# Nanobody design against the UPF0235 protein GX659_03485

A leucine on a loop just beyond a β-strand is the landmark of this site on the bacterial UPF0235 protein GX659_03485. Hydrophobic side chains line the strand, and a second loop and a helix nearby carry charged ones. The binder is a 113-residue nanobody (VHH). All structures and binding outcomes here are computed predictions, and none comes from an experiment.

Target sequence: MDLNFRKTSDGIVLNCRVTPRAKKSAIKGERLGVLQVALNAPPVDGKANEELIRLLSKSTGIPKSRILIIKGLAGRDKSVLFQGVTEKDLVFK

Starting nanobody: QVQLVESGGGLVQPGRSLRLSCAASGYIVSNNLMAWYRQAPGKQRELVASIVGSYPPEYADSVKGRFTISRDNGKNTVYLQMNSLKPEDTAVYYCNVNARQYWGQGTQVTVSS

The predicted pose of the binder on its target:
Amino acid sequence: MDLNFRKTSDGIVLNCRVTPRAKKSAIKGERLGVLQVALNAPPVDGKANEELIRLLSKSTGIPKSRILIIKGLAGRDKSVLFQGVTEKDLVFK
Amino acid sequence: QVQLVESGGGLVQPGRSLRLSCAASGYIVSNNLMAWYRQAPGKQRELVASIVGSYPPEYADSVKGRFTISRDNGKNTVYLQMNSLKPEDTAVYYCNVNARQYWGQGTQVTVSS
């Protein structure tokens, strides 16, 4: 995938576009540097955001505690920080 | 082990202010995504405000310019300053950490003449 990573002092930030209420949670690929993510969760009570963090943790091996949504918590377009990692550590399985 | 305790709600007239507090244990508020949600009767719980690290806070459009999220790292506490309250702000307000599905009792805010 050709993702637009932003390097920060806290780690790596990448942008994603989420589609809630999917039949299966999955990384769908990349579009214009933005990770495309389907989530098997409704967009209510923060459930989709929790599912996003779970999926990203599973897909990268990075613990959930180091994955933070830093922008777009209420929207489909999100910025996600992976704390304490480099771009070489950020591999989607 | 993780506990989030909301307080500071009450009954107030429109145009008045309230300050909500969220005392956290088990998480360090400066190191985590902290957020306020609210739920009015018959409605879905919605995000109100969020703060994480040194990044700019985010607000729902309906509260921008009226509400301010902040934290006191020494007290491990998150605040929501709510100014110019409107009847539409009436809801139970909940504190949240890292988008986890851990919800406390919340604190009731009622704005009514």
């Amino acid at each position: 995938m050709d993702l637009n990573f932003r390097k920060t002092s806290d780690g790596i930030v990448l942008n994603c576009r989420v589609t809630p209420r999917a039949k299966k949670s999955a990384i769908k690929g990349e579009r214009l540097g933005v990770l495309q993510v389907a989530l098997n969760a409704p967009p209510v009570d923060g459930k989709a955001n929790e599912e996003l963090i779970r999926l990203l943790s599973k897909s990268t091996g990075i613990p959930k505690s180091r994955i933070l949504i830093i922008k777009g918590l209420a929207g489909r377009d999100k910025s996600v920080l992976f704390q304490g990692v480099t771009e070489k550590d950020l591999v989607f399985k | 082990q993780v506990q989030l305790v909301e307080s500071g709600g009450g009954l107030v007239q429109p145009g008045r202010s309230l300050r909500l507090s969220c005392a956290a244990s088990g998480y360090i508020v400066s190191n985590n995504l902290m957020a306020w949600y609210r739920q009015a009767p018959g409605k879905q719980r919605e995000l109100v405000a969020s703060i994480v690290g040194s990044y700019p806070p985010e607000y729902a459009d309906s509260v921008k310019g009226r509400f301010t999220i902040s934290r006191d790292n020494g007290k491990n506490t998150v605040y929501l300053q709510m100014n110019s309250l409107k009847p539409e702000d009436t809801a139970v307000y909940y504190c949240n950490v890292n988008a986890r599905q851990y919800w406390g009792q919340g604190t009731q805010v009622t704005v009514s003449s």

Numbering runs sequentially along each chain and follows no antibody scheme. Edits are always to the binder, and each trial is built on and compared with the best design so far, called the current lead.

At the start, binder L33 and L47 rest against that landmark leucine, target L73, while CDR2 lies along target I70 to L73. CDR3 meets the target helix at K47, N49 and E50, and binder framework residues Q44, R45 and W103 meet the loop carrying target V44 and D45.

## The strand and the helix

Trial 1 makes G53L/Q101P, and the pair is predicted to improve binding. In CDR2, the glycine has no stable contact, whereas the leucine reaches target L68 on the strand. In CDR3, the glutamine touches target K47 and E50 and hydrogen-bonds to E50 and the D45 backbone, while proline keeps only the packing against E50. The added hydrophobic contact may outweigh those losses, but the two effects cannot be separated. Both edits enter the current lead.

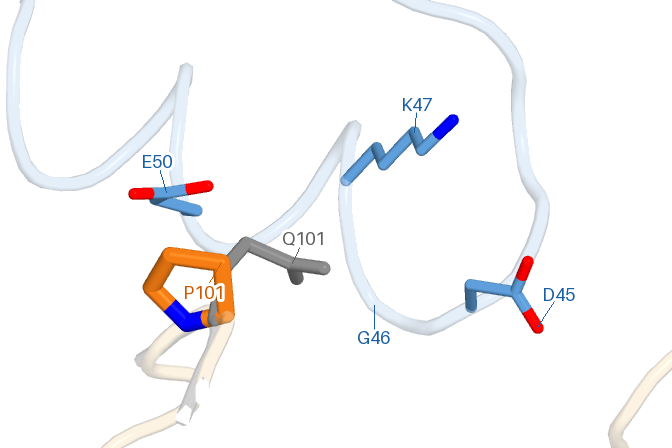
Q101P beside target D45, G46, K47 and E50, with the old side chain in gray, the new one in orange and target residues in blue. Throughout, dashed lines are the polar contacts of just the one model drawn; some don't hold up in repeat predictions, and the text doesn't count them.

Trial 2, S50L/Y55K, is predicted to impair binding severely. In the current lead, these CDR2 residues brush target L73 and lie against target I70, respectively. The edited nanobody cannot be placed on the target with confidence, so there are no new contacts to interpret and neither edit can be singled out. Both are dropped.

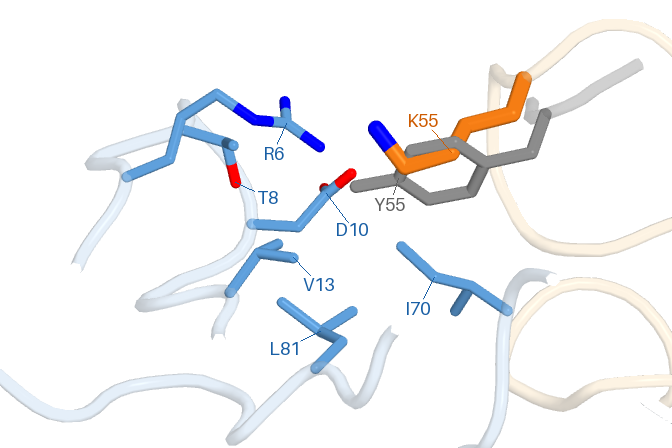
Y55K with target T8, D10, V13, I70 and L81.

Trial 3 shortens a CDR2 side chain with V52A, which is predicted to impair binding. Valine spans target L68 and I70, but alanine reaches only I70. The two extra methyl groups probably help cover the strand's hydrophobic face, and valine stays.

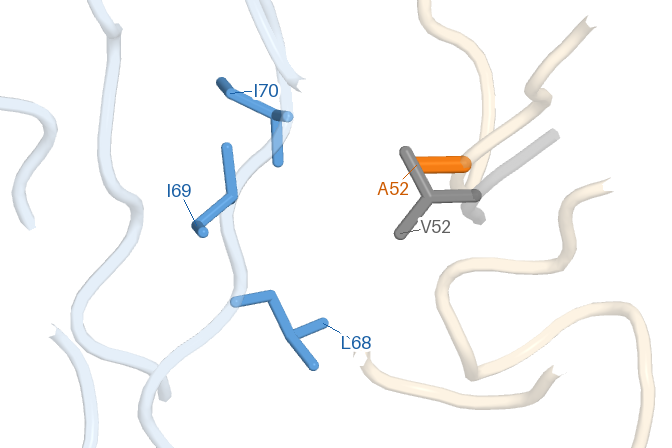
V52A next to target L68, I69 and I70.

In trial 4, P101T in CDR3 is predicted to improve binding. Proline only rests against target E50. Threonine packs against both K47 and E50 on the target helix and hydrogen-bonds to E50 through its backbone and its side chain. Unlike proline, it offers a backbone NH and a hydroxyl, both good donors for a glutamate, which likely explains the gain. The current lead now carries L53 and T101.

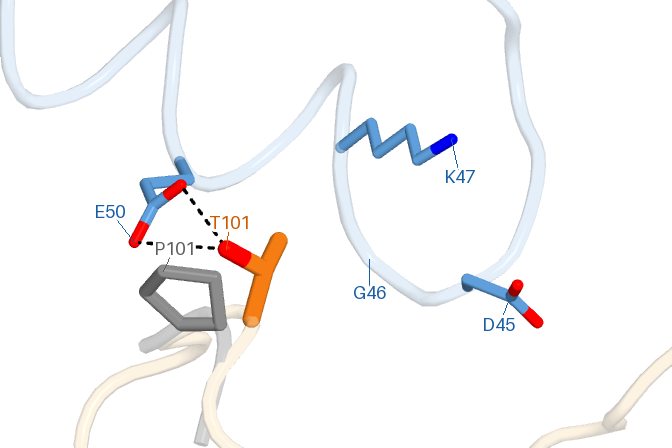
P101T facing target D45, G46, K47 and E50.

## CDR2 along target L68 to A74

Trial 5 combines Y55F/N98D, and the prediction is greatly impaired binding. Phenylalanine keeps the tyrosine's contact with target I70, and CDR3 position 98 only grazes target I53 and L68 before and after. Binder V52, however, loses target L68. The missing hydroxyl could be responsible, as could a new negative charge near hydrophobic residues. Neither edit is kept.

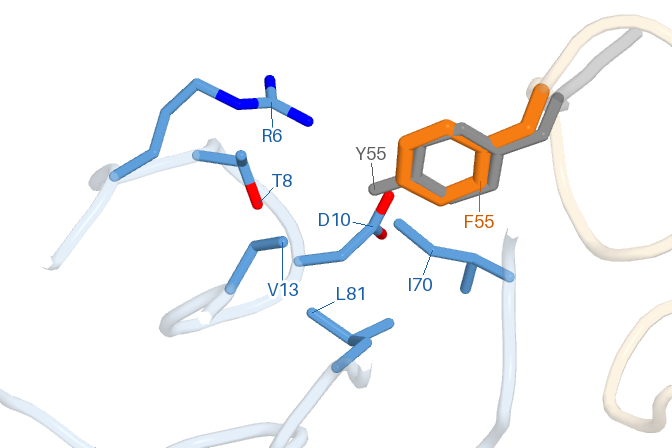
Y55F among target T8, D10, V13, I70 and L81.

Y55R, in trial 6, is predicted to impair binding sharply. Arginine still lies against target I70, but binder V52 loses target L68 and binder E58 loses its hydrogen bond to the target L73 backbone. A flexible, charged side chain seems to support the rest of CDR2 less well than the tyrosine ring does, so the edit is discarded.

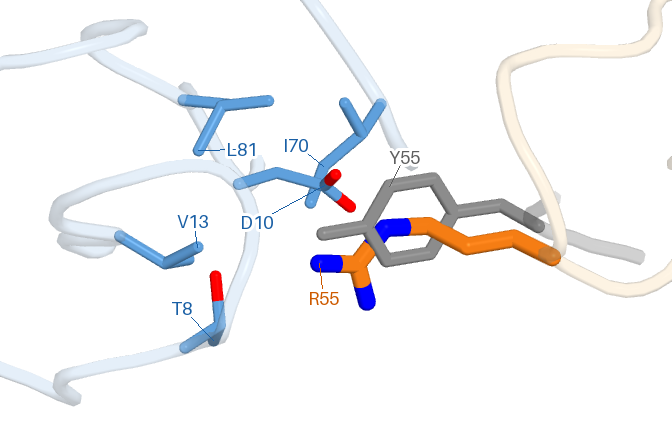
Y55R with target D10, V13, I70 and L81.

Trial 7 tests E58Y in CDR2, with a large predicted impairment of binding. The glutamate packs against target K71 and hydrogen-bonds to the backbone of G72 and L73. Tyrosine does none of this and merely skims target A74. A carboxylate is well suited to accepting bonds from a loop's backbone NH groups, a job the ring apparently cannot take over. E58 stays.

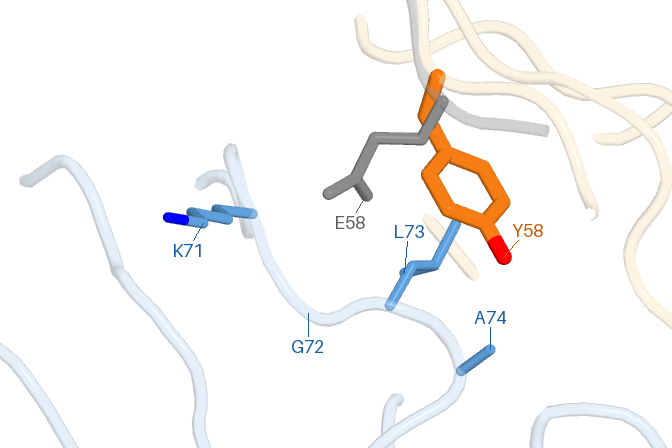
E58Y at the target segment K71, G72, L73 and A74.

For trial 8, L53F/T101K, binding is predicted to be heavily impaired. Phenylalanine adds target L81 to the leucine's contact with L68. Lysine still touches target E50, but gives up both of threonine's hydrogen bonds and the packing against target K47.

Elsewhere, binder V52, A99 and W103 lose target L68, N49 and D45, respectively, while binder R45 gains packing against D45. Either edit could cause this rearrangement, and the pair is dropped despite the seemingly attractive match of lysine to glutamate.

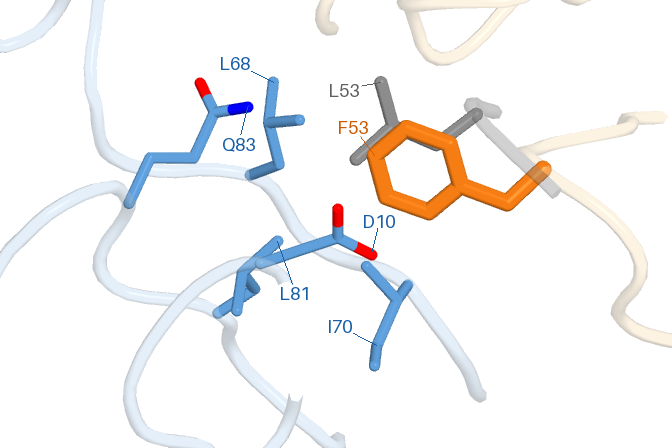
L53F near target L68, I70, L81 and Q83.

Trial 9 makes Y55K alone, and it is predicted to impair binding greatly. Lysine touches target I70 as tyrosine does, yet binder V52 and L53 both lose target L68. As with arginine, the cost appears to come through neighbouring CDR2 residues, and tyrosine is retained. This edit could account for the result of trial 2, though that does not clear S50L.

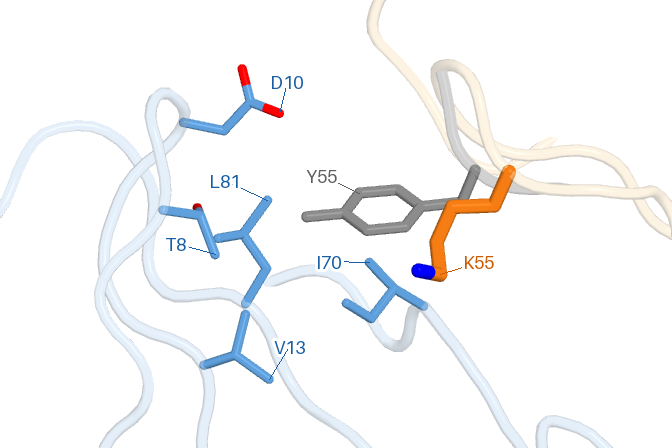
Y55K alongside target T8, D10, V13, I70 and L81.

## Target L73 and the helix side

Trial 10 swaps isomers in CDR1 with L33I, and a severe impairment of binding is predicted. Both side chains pack against target L73, so the contacts do not explain the result. Isoleucine branches closer to the backbone and may fit the space differently. Leucine stays.

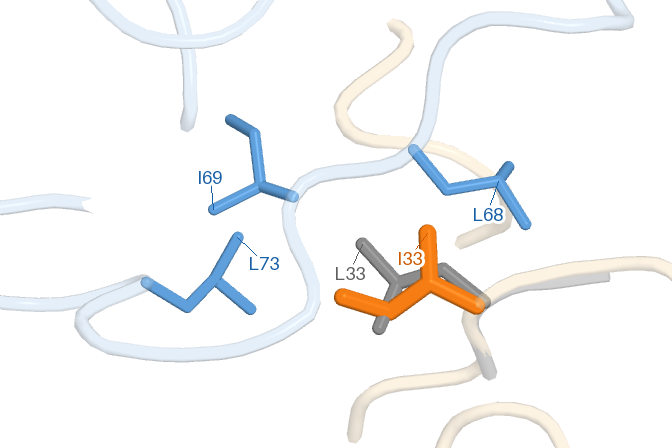
L33I beside target L68, I69 and L73.

Trial 11, A35I/S54I, is predicted to leave binding essentially unchanged. At CDR1 position 35, isoleucine turns a glancing contact with target L73 into full packing, but binder L47 loses target A74. At CDR2 position 54, serine has no stable contact and isoleucine only grazes target D10. The gain and loss may cancel, and the current lead stands.

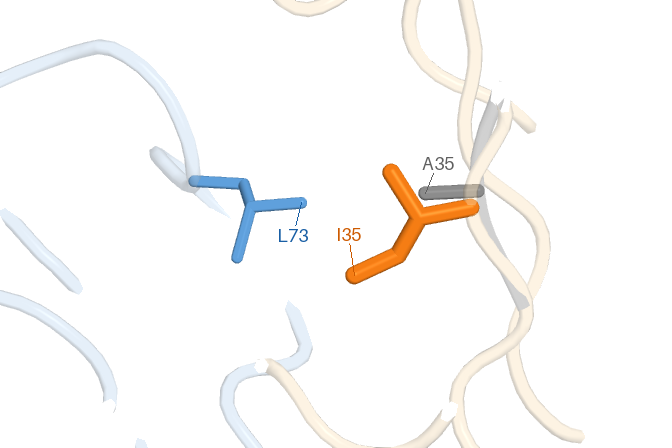
A35I next to target L73.

With S54H/R100K in trial 12, predicted binding is again about the same. Histidine comes just within reach of target D10, where serine makes no lasting contact. In CDR3, lysine brushes target E50 as lightly as arginine does. Both positions seem peripheral, and neither edit is adopted.

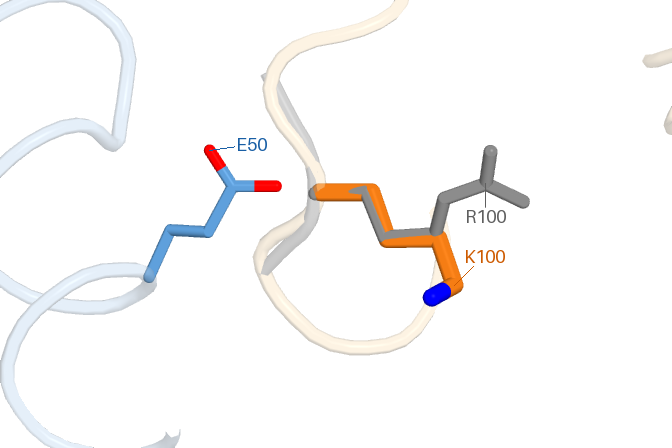
R100K near target E50.

Trial 13 makes S50V in CDR2, which is predicted to impair binding strongly. Valine packs against target L73, which serine only brushes. Meanwhile binder Q44 loses target V44, binder V52 loses target L68, and binder E58 loses its bond to the target G72 backbone. Putting a nonpolar group in serine's place may shift the whole nanobody, gaining one contact at the expense of others. The edit is dropped.

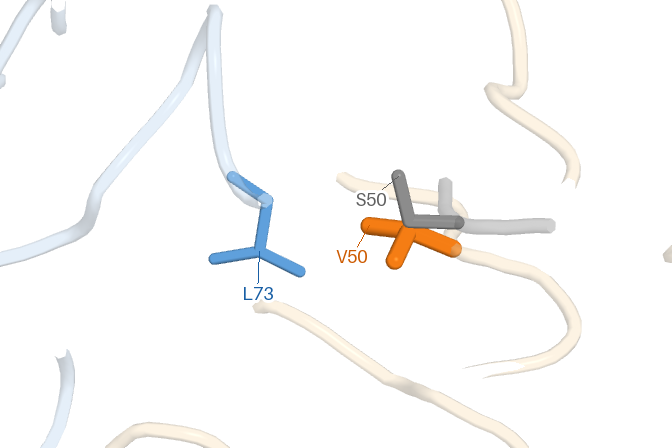
S50V beside target L73.

Y55F/T101G, in trial 14, is predicted to impair binding. Phenylalanine keeps the contact with target I70. Glycine preserves the backbone hydrogen bond to target E50 but loses the side-chain bond and the packing against K47 and E50, while binder R45 gains packing against target D45. Losing threonine's side chain is a plausible cause, but Y55F has not been tested alone and may contribute. Neither is carried forward.

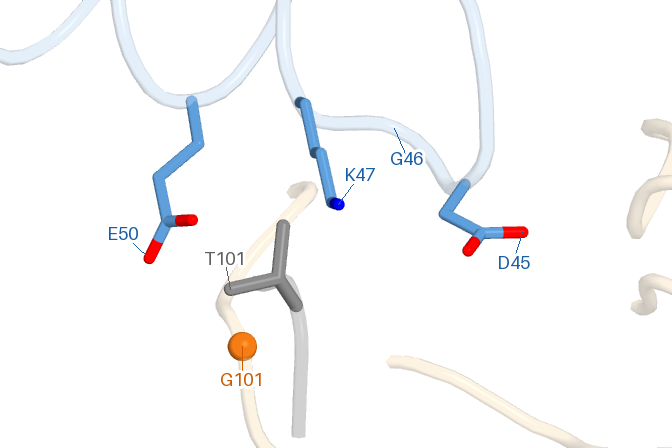
T101G with target D45, G46, K47 and E50.

In trial 15, the predicted effect of S50P is to impair binding. Proline touches target L73 as lightly as serine, but binder L53 loses target L68 and binder E58 loses its bond to the target L73 backbone. As with valine, replacing the small polar residue seems to unsettle other CDR2 contacts, so serine remains.

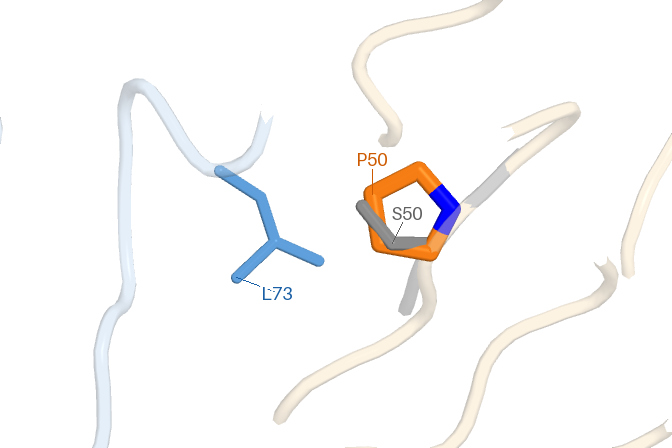
S50P close to target L73.

Trial 16 introduces L33Y in CDR1, and binding is predicted to be greatly impaired. Leucine's firm contact with target L73 gives way to glancing ones with L68, I69 and L73. Taken with L33I, this suggests that the spot needs leucine's particular shape. The edit is not kept.

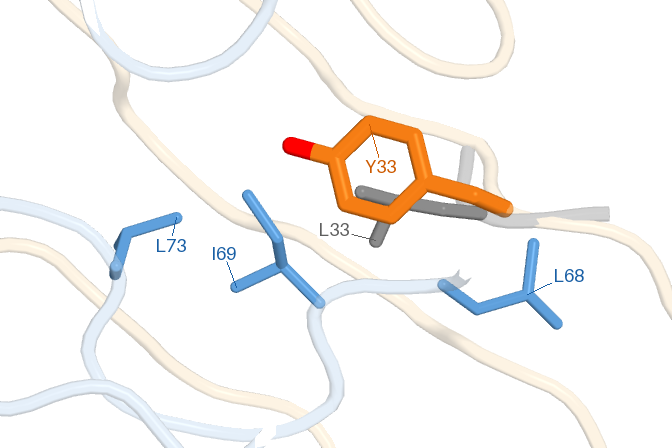
L33Y facing target L68, I69 and L73.

Trial 17 removes a CDR3 charge with R100N, and no appreciable change in binding is predicted. Arginine grazes target E50, and asparagine grazes both D45 and E50, while binder A99 loses target N49. The positive charge evidently adds little here, and the current lead is unchanged.

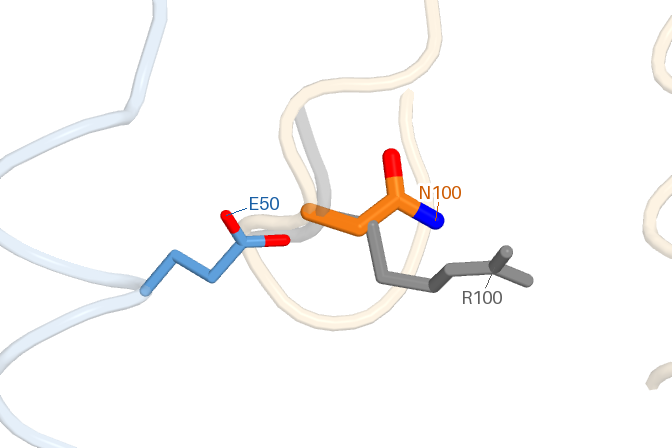
R100N near target E50.

## The resulting interface

The best design overall comes from trial 4 and differs from the start by G53L/Q101T. Its binding is predicted to be greatly improved over the starting nanobody, with moderate confidence in the modelled interface.

Final nanobody: QVQLVESGGGLVQPGRSLRLSCAASGYIVSNNLMAWYRQAPGKQRELVASIVLSYPPEYADSVKGRFTISRDNGKNTVYLQMNSLKPEDTAVYYCNVNARTYWGQGTQVTVSS

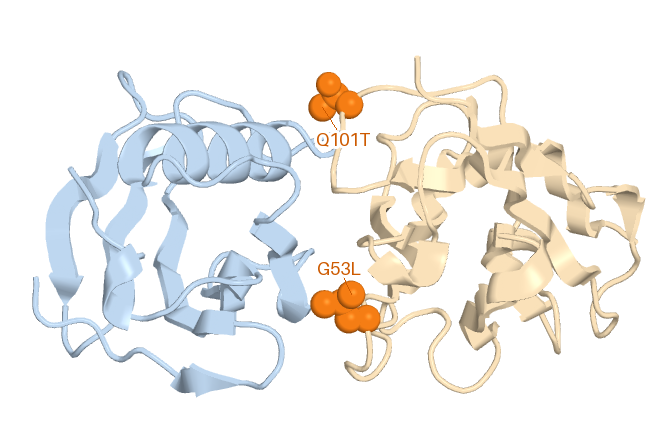
The whole final complex, with the target in pale blue, the binder in pale orange and the side chains that differ from the start as orange spheres.

## What the target wants from a binder

Along the target strand at L68 and I70, the predictions favor hydrophobic cover from binder V52, L53 and Y55. Valine does better than alanine at 52, and tyrosine far better than lysine or arginine at 55. The evidence for leucine at 53, and against phenylalanine at 53 or 55, comes only from paired edits.

Around target L73, they favor leucine at binder position 33, a small polar serine at 50, and glutamate at 58 to bond with the loop backbone. At the helix, they favor threonine at binder position 101, which packs against target K47 and donates hydrogen bonds to target E50. Binder Q44, R45, L47, A99 and W103 also make contacts, including a salt bridge from R45 to target D45, but are untested.

Binder positions 35, 54 and 100 tolerate the edits tried, with no predicted gain. The predictions argue against reshaping L33, replacing E58 with a ring, putting a positive charge at 55, or making position 50 nonpolar. They also caution against judging an edit by its own contacts, since one that keeps or adds a contact often costs others elsewhere in CDR2.